User: The target is an ApaG domain-containing protein from Verrucomicrobiota.

Target sequence: MKKPSIPLALPGLEVKIERLRFRVTSEEGTDRPLVCQYYLSISNGSDRTVRLRGRKWVLTEQTTGERVVIEGEGIVGSFPELRPGEKFRYSSYHLYRQPTVAEGAYFGEDKDGTPIVVGIPRFRMAAAPEGEADRALP

Starting minibinder: QKNIFDENFSFYELRRRFRRLRRKLKKTGEKFFFQIIRVERKGKVIEYILAFDENGRLLYSLRIVFFF

Predicted structure:
């Protein structure tokens, strides 16, 4: 049994990567010109209502081994509440400069204040996904 | 297999850091959503402490450099 301070992973609460889109920013002077736009869904297939409070990302550059750690409150300016059977979808992005592995988790609590965590499937950010346009949309 | 709970993250430490920062900024009366970005390099860490309003507008930023 884990220490009381360790967040509980709920069976049925899961994150799916719906889509990854890659482009190169037009912003000049940046040292991170690559953009990965990610589209995620968080599905609550558990028997508890949860409220998401925060997120953590760890981005690990594959050439240098350097890391960017992101820890933030909320998700896109909100604290989503998910009752059993509910889903939350959103998109956001990471800026990067070389092939990078992204990993992360969302953190929250149930109605009783029990700390909850859900992992984000690890994914690789490269220059462009195979078979997809990386910047221009019709 | 890495477990980000065990190596690089403490949910309680994150909440504690935001409480302290929120208390420091509380006199402004503004509501904040906090974010910390840490860039880890050999012998150096750069930490960005950010606060946003409900609409994503940046209200506060601080850059701290640590050498090891």
């Amino acid at each position: 049994m884990k220490k009381p301070s360790i967040p509980l992973a709920l069976p049925g609460l899961e994150v799916k990567i719906e889509r990854l889109r890659f482009r190169v920013t037009s912003e000049e002077g940046t040292d991170r010109p690559l953009v990965c736009q990610y589209y995620l869904s968080i599905s609550n297939g558990s028997d508890r209502t949860v409220r998401l409070r925060g997120r953590k990302w760890v981005l690990t550059e594959q050439t240098t081994g350097e890391r960017v750690v992101i820890e933030g409150e909320g998700i896109v300016g909100s604290f989503p509440e998910l009752r059993p059977g509910e889903k939350f979808r959103y998109s956001s992005y990471h800026l990067y400069r070389q092939p990078t592995v992204a990993e992360g988790a969302y953190f929250g609590e149930d109605k009783d204040g029990t700390p909850i965590v859900v992992g984000i499937p690890r994914f690789r950010m490269a220059a462009a996904p195979e078979g997809e346009a990386d910047r221009a949309l019709p | 297999q890495k477990n980000i709970f065990d190596e690089n993250f403490s949910f309680y430490e994150l909440r504690r850091r935001f409480r302290r920062l929120r208390r420091k900024l509380k006199k402004t009366g503004e509501k904040f959503f906090f974010q910390i970005i840490r860039v880890e390099r050999k012998g150096k860490v750069i930490e960005y402490i950010l606060a946003f309003d409900e609409n994503g507008r940046l209200l506060y930023s601080l850059r701290i450099v640590f050498f090891f």

Model: Every structure and change in binding described here is a computed prediction, not a measurement.

User: In the first round, is the F18Y and F33W variant a stronger or weaker binder than the starting design?

Model: Weaker, by prediction, so neither mutation is kept. Phe33, on the binder's first strand, rests against target Gly77 and Phe79, while tryptophan keeps only Gly77. The larger ring may fit this loop poorly. Binder position 18 has no steady contact either way, though its effect cannot be separated out.

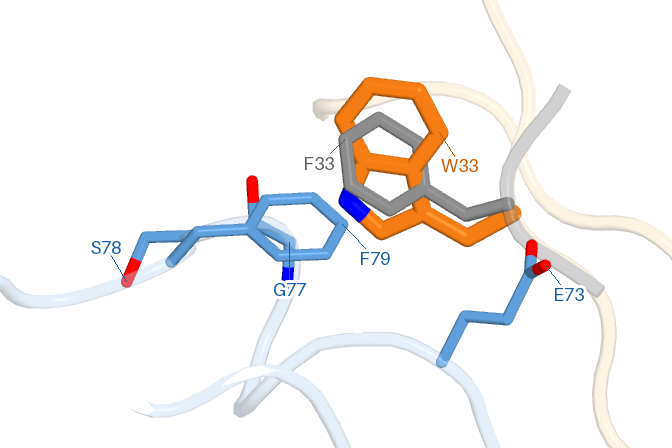
F33W near target Glu73, Gly77, Ser78 and Phe79, with the old side chain gray, the new one orange and target residues blue. Here and below, any dashes link polar atoms that lie close in one sampled model; the discussion ignores those that don't recur across predictions.

User: Does I4H bring about stronger binding than the starting design has?

Model: No, predicted binding is about the same, and Ile4 stays. In the binder's first helix, it lies against target Glu103 and Gly104. Histidine instead touches target Val58 and makes a backbone hydrogen bond to Lys56, apparently an even trade.

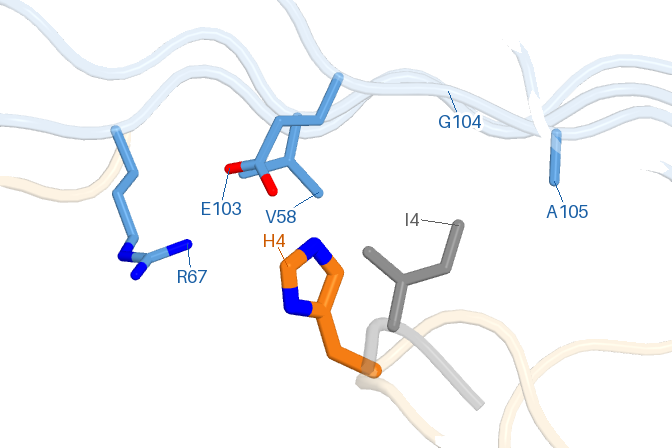
I4H with target Val58, Arg67, Glu103, Gly104 and Ala105.

User: Which direction does affinity move with F5S and R38I?

Model: Sharply downward in the prediction, so both are dropped. The binder's helical Phe5 covers target Val117, while its strand residue Arg38 touches target Val69 and pairs with that backbone. The variant has no reliable bound structure. Losing a hydrophobic ring could matter, but either mutation may be responsible.

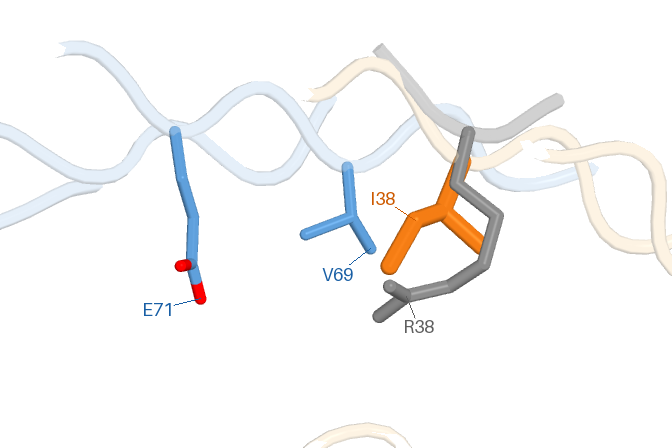
R38I with target Val69 and Glu71.

User: If F9L and Q35W were the only differences from the best design so far, would binding remain the same?

Model: No, it is predicted to decrease greatly, and neither is kept. Binder Phe9, in the helix, contacts target Lys56, Glu71 and Phe107. Binder Gln35, in the strand, hydrogen-bonds to target Arg55 and lies over Ile70 and Gly72. The variant cannot be placed confidently, so crowding by tryptophan is only a possible cause.

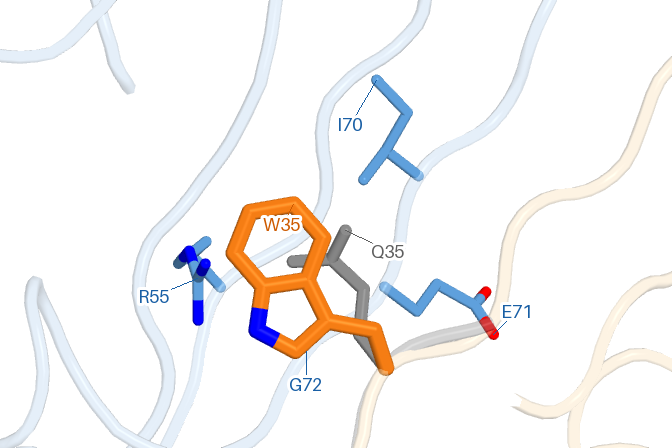
Q35W with target Arg55, Ile70, Glu71 and Gly72.

User: Can I order F34H without worrying about losing binding?

Model: No, binding is expected to drop, so Phe34 stays. This binder strand residue presses against target Glu73 and holds it through backbone hydrogen bonds. Histidine keeps all that and adds a hydrogen bond to Glu73, while binder Asn8 and Phe11 pick up target Ile6 and Gly54, respectively. These contacts do not explain the loss.

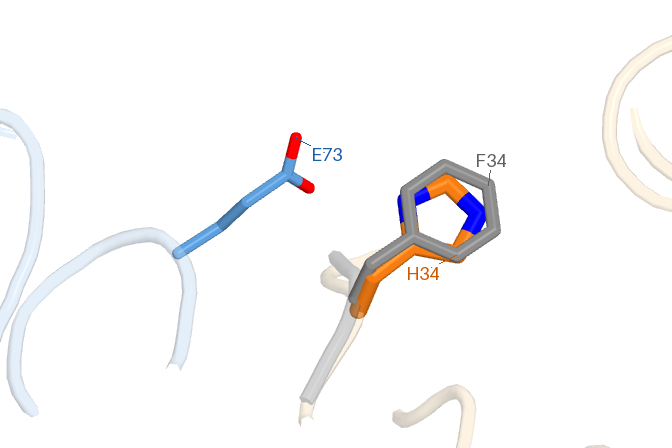
F34H beside target Glu73.

User: Tell me plainly whether F9M with R38M helps or harms binding.

Model: The pair harms predicted binding severely and is discarded. Flexible methionines replace the binder ring that meets target Lys56, Glu71 and Phe107, and the charged side chain beside target Val69. Either the ring or the charge may be missed, but there is no dependable pose to show which.

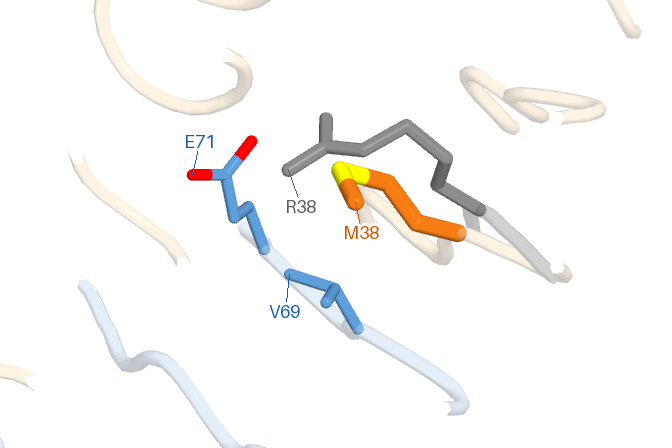
R38M laid onto the earlier design's pose, with target Val69 and Glu71.

User: Is the K2S and N8Y variant stronger or weaker than the best design so far?

Model: Stronger, as modelled, and both mutations carry forward. Serine in the binder's opening loop removes a positive charge near target Arg67 and just grazes Glu103. In the helix, Asn8 only brushes target Lys56 and Glu71, whereas Tyr8 settles against target Pro7 and Phe107, good partners for an aromatic ring. The pose also shifts: binder Glu7 reaches target Lys56, and binder Phe9 leaves its earlier partners for target Pro4. Less repulsion and better packing may both contribute.

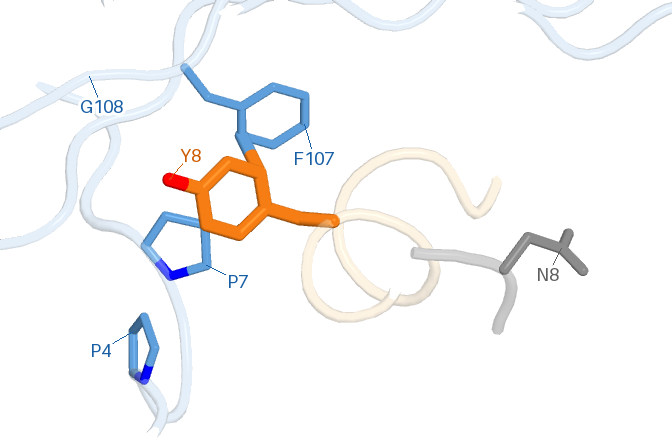
N8Y, with the old binder laid onto the new pose, near target Pro4, Pro7, Phe107 and Gly108.

User: Do Q1M and E40W bring about stronger binding?

Model: No, computed binding roughly matches the best design so far, so neither is adopted. Binder position 1 has no lasting contact either way. On the strand, Trp40 gives up the glutamate's salt bridge and packing with target Arg67, but keeps the backbone hydrogen bond and leans on target Val69. That contact and a new salt bridge from binder Arg38 to target Glu71 may compensate.

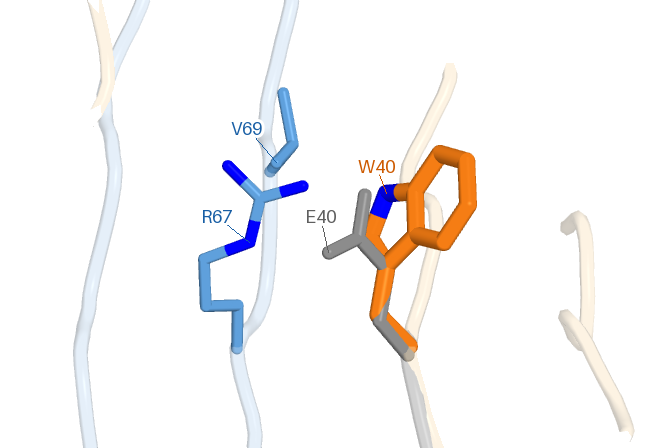
E40W with target Arg67 and Val69.

User: Which way does affinity move with Q35H and R38S?

Model: Far downward, by prediction, and both are left behind. The binder loses the glutamine that hydrogen-bonds to target Arg55 and the long arginine opposite target Val69. No trustworthy pose emerges. The strand pairing may depend on these side chains, though this round cannot separate them.

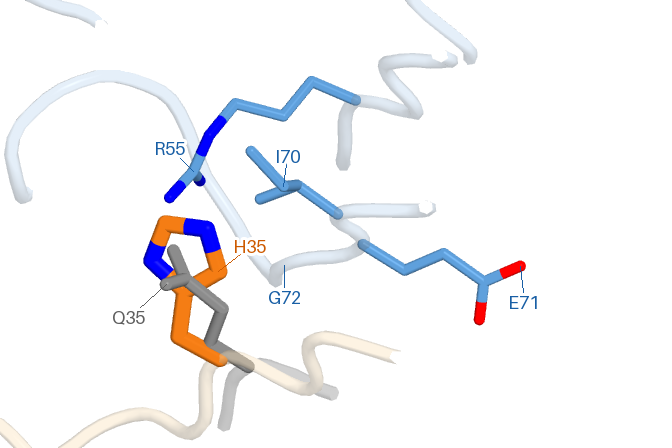
Q35H with target Arg55, Ile70, Glu71 and Gly72.

User: If N3S were the only difference, would binding remain the same?

Model: Yes, it is predicted to stay about the same, and Asn3 remains. Neither small polar residue makes steady contact with the target from this binder loop, which probably explains the tolerance.

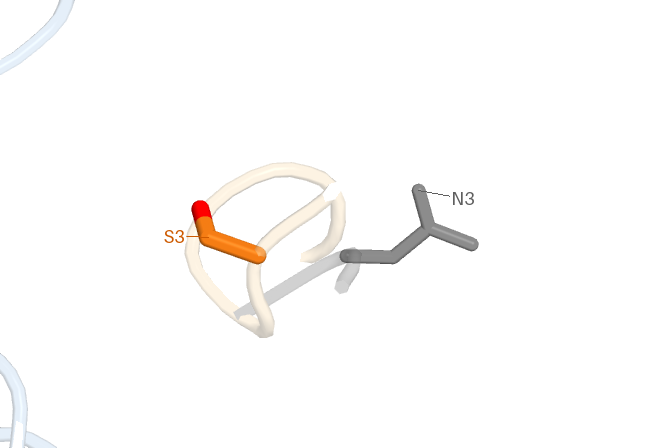
N3S, with no target residue close enough to be drawn.

User: Can I order R41W without risking a loss of binding?

Model: No, a large drop is expected, so Arg41 stays. From the end of the binder's strand, it lies against target Glu66 and forms a salt bridge with it, despite the like charge of target Arg32 nearby. Bulky, neutral tryptophan cannot make that bridge, and the variant has no convincing pose. The charge pair may anchor this end of the strand.

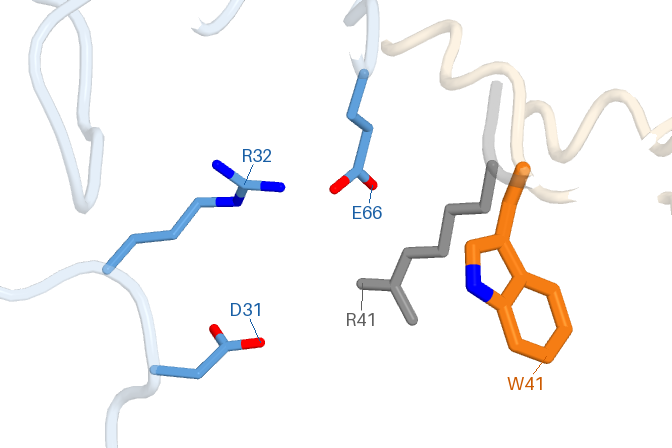
R41W laid onto the earlier design's pose, with target Asp31, Arg32 and Glu66.

User: Plainly, do Q35W and R38K help or harm?

Model: They harm modelled binding greatly, and neither is kept. Lysine preserves the binder's positive charge opposite target Val69, while tryptophan replaces the slim amide beside target Arg55, Ile70 and Gly72. Keeping that charge is not enough here, but the bound arrangement is uncertain and neither mutation is tested alone.

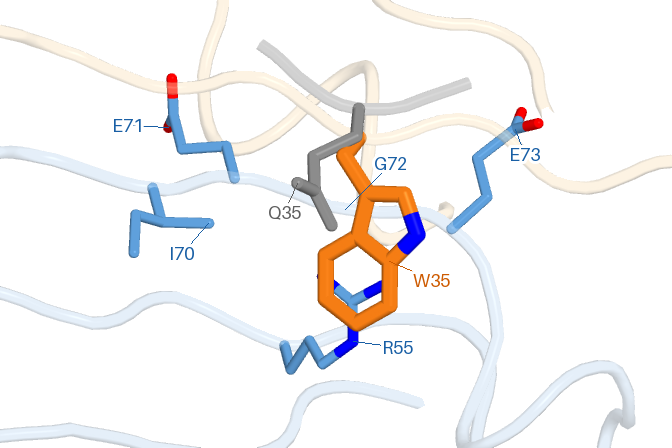
Q35W laid onto the earlier design's pose, with target Arg55 and Ile70 through Glu73.

User: Is the Y12V and I37W variant a stronger or weaker binder?

Model: Much weaker in the prediction, so it is set aside. The binder's helical Tyr12 rests on target Pro4, and its strand residue Ile37 on target Ile70. Valine may be too short for the first contact, or tryptophan too large for the second, but no reliable structure settles it.

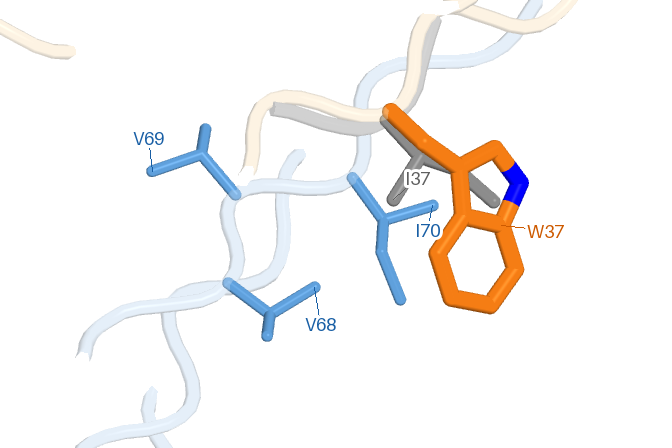
I37W with target Val68, Val69 and Ile70.

User: Does F32L bring about stronger binding than the best design so far?

Model: Yes, stronger binding is predicted, and Leu32 joins Ser2 and Tyr8. In the loop before the binder's strand, both side chains only skim target Glu73. However, binder Phe18 now packs against that glutamate, so the smaller leucine may act indirectly by letting the helix settle closer.

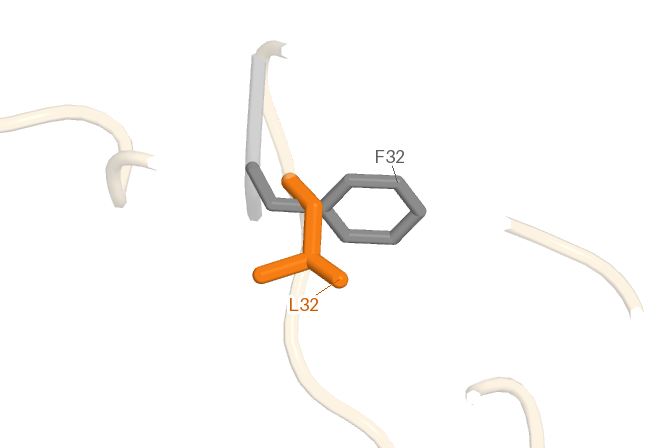
F32L, with no target residue near enough to be drawn.

User: Which direction does affinity move with F9I?

Model: Nowhere much, as computed, and Phe9 stays. By now this binder helix position has no steady target contact, and isoleucine adds none. Binder Phe33 loses its contact with target Glu73 at no evident cost.

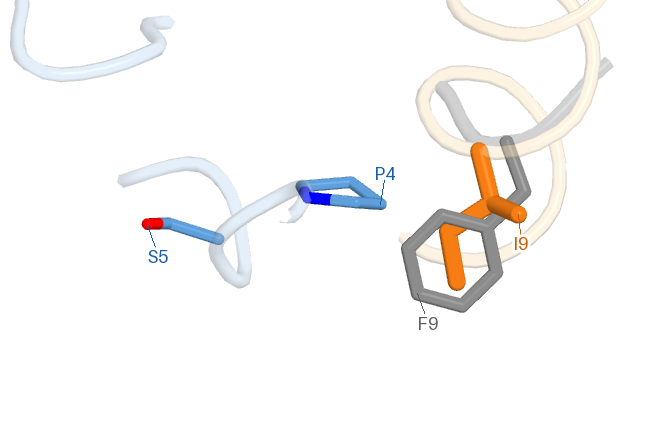
F9I with target Pro4 and Ser5.

User: If I4L and E7D were the only differences, would binding remain the same?

Model: No, it is predicted to increase, and both helix mutations are kept. Leu4 retains the isoleucine's contact with target Val117 and also reaches Gly119. Asp7 stays against target Phe107 and adds packing and a salt bridge with target Lys56, perhaps because the shorter acid positions its charge better. The backbone of binder Phe11 also gains a hydrogen bond to target Glu71. Either mutation, or both, could supply the gain.

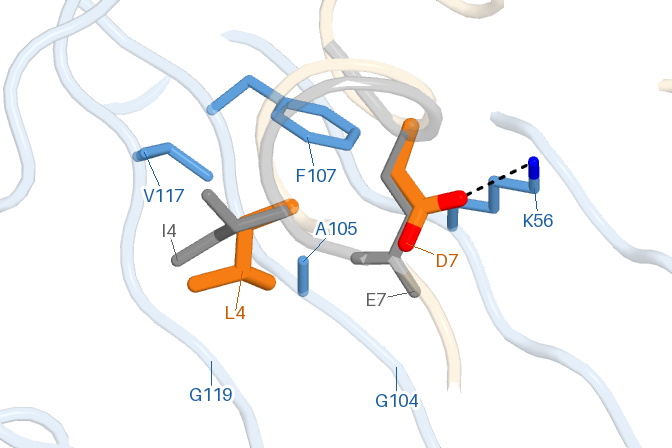
I4L and E7D with target Lys56, Phe107, Val117 and Gly119.

User: Which design is best overall, and what does this target want?

Model: The best carries K2S, I4L, E7D, N8Y and F32L. It has a confidently modelled interface and is predicted to bind far better than the start.

Its sequence: QSNLFDDYFSFYELRRRFRRLRRKLKKTGEKLFFQIIRVERKGKVIEYILAFDENGRLLYSLRIVFFF

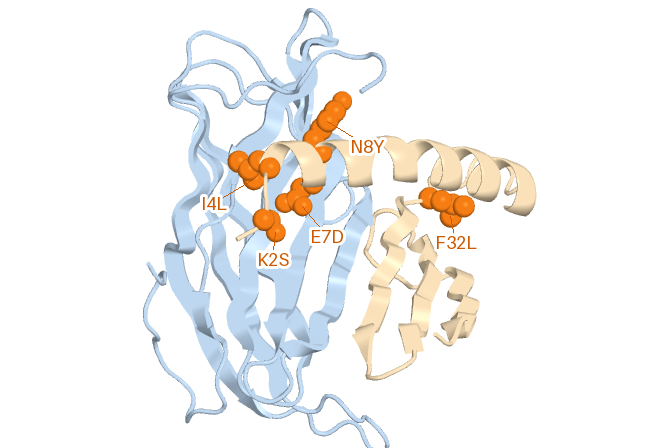
The final complex, with the target pale blue, the binder pale orange and side chains that differ from the start as orange spheres.

The predictions favor a binder strand whose positions 34, 36, 38 and 40 pair through the backbone with target Glu73, Glu71, Val69 and Arg67. Single mutations support phenylalanine over histidine at binder position 34, and arginine over tryptophan at 41, opposite target Glu66. Paired mutations suggest, less firmly, keeping the binder's Phe33 against target Phe79, polar Gln35 at target Arg55, compact Ile37 on target Ile70, and Arg38 opposite target Val69.

Along the binder's helix, they favor Leu4 on target Val117 and Gly119, a short acid at position 7 for target Lys56, and aromatic Tyr8 and Phe11 around target Phe107. In the binder's loops, they favor leucine at 32 and possibly a neutral residue at 2. They argue against tryptophan at binder positions 33, 35, 37 and 41: every variant carrying one there loses predicted binding, although only the change at 41 is tested alone.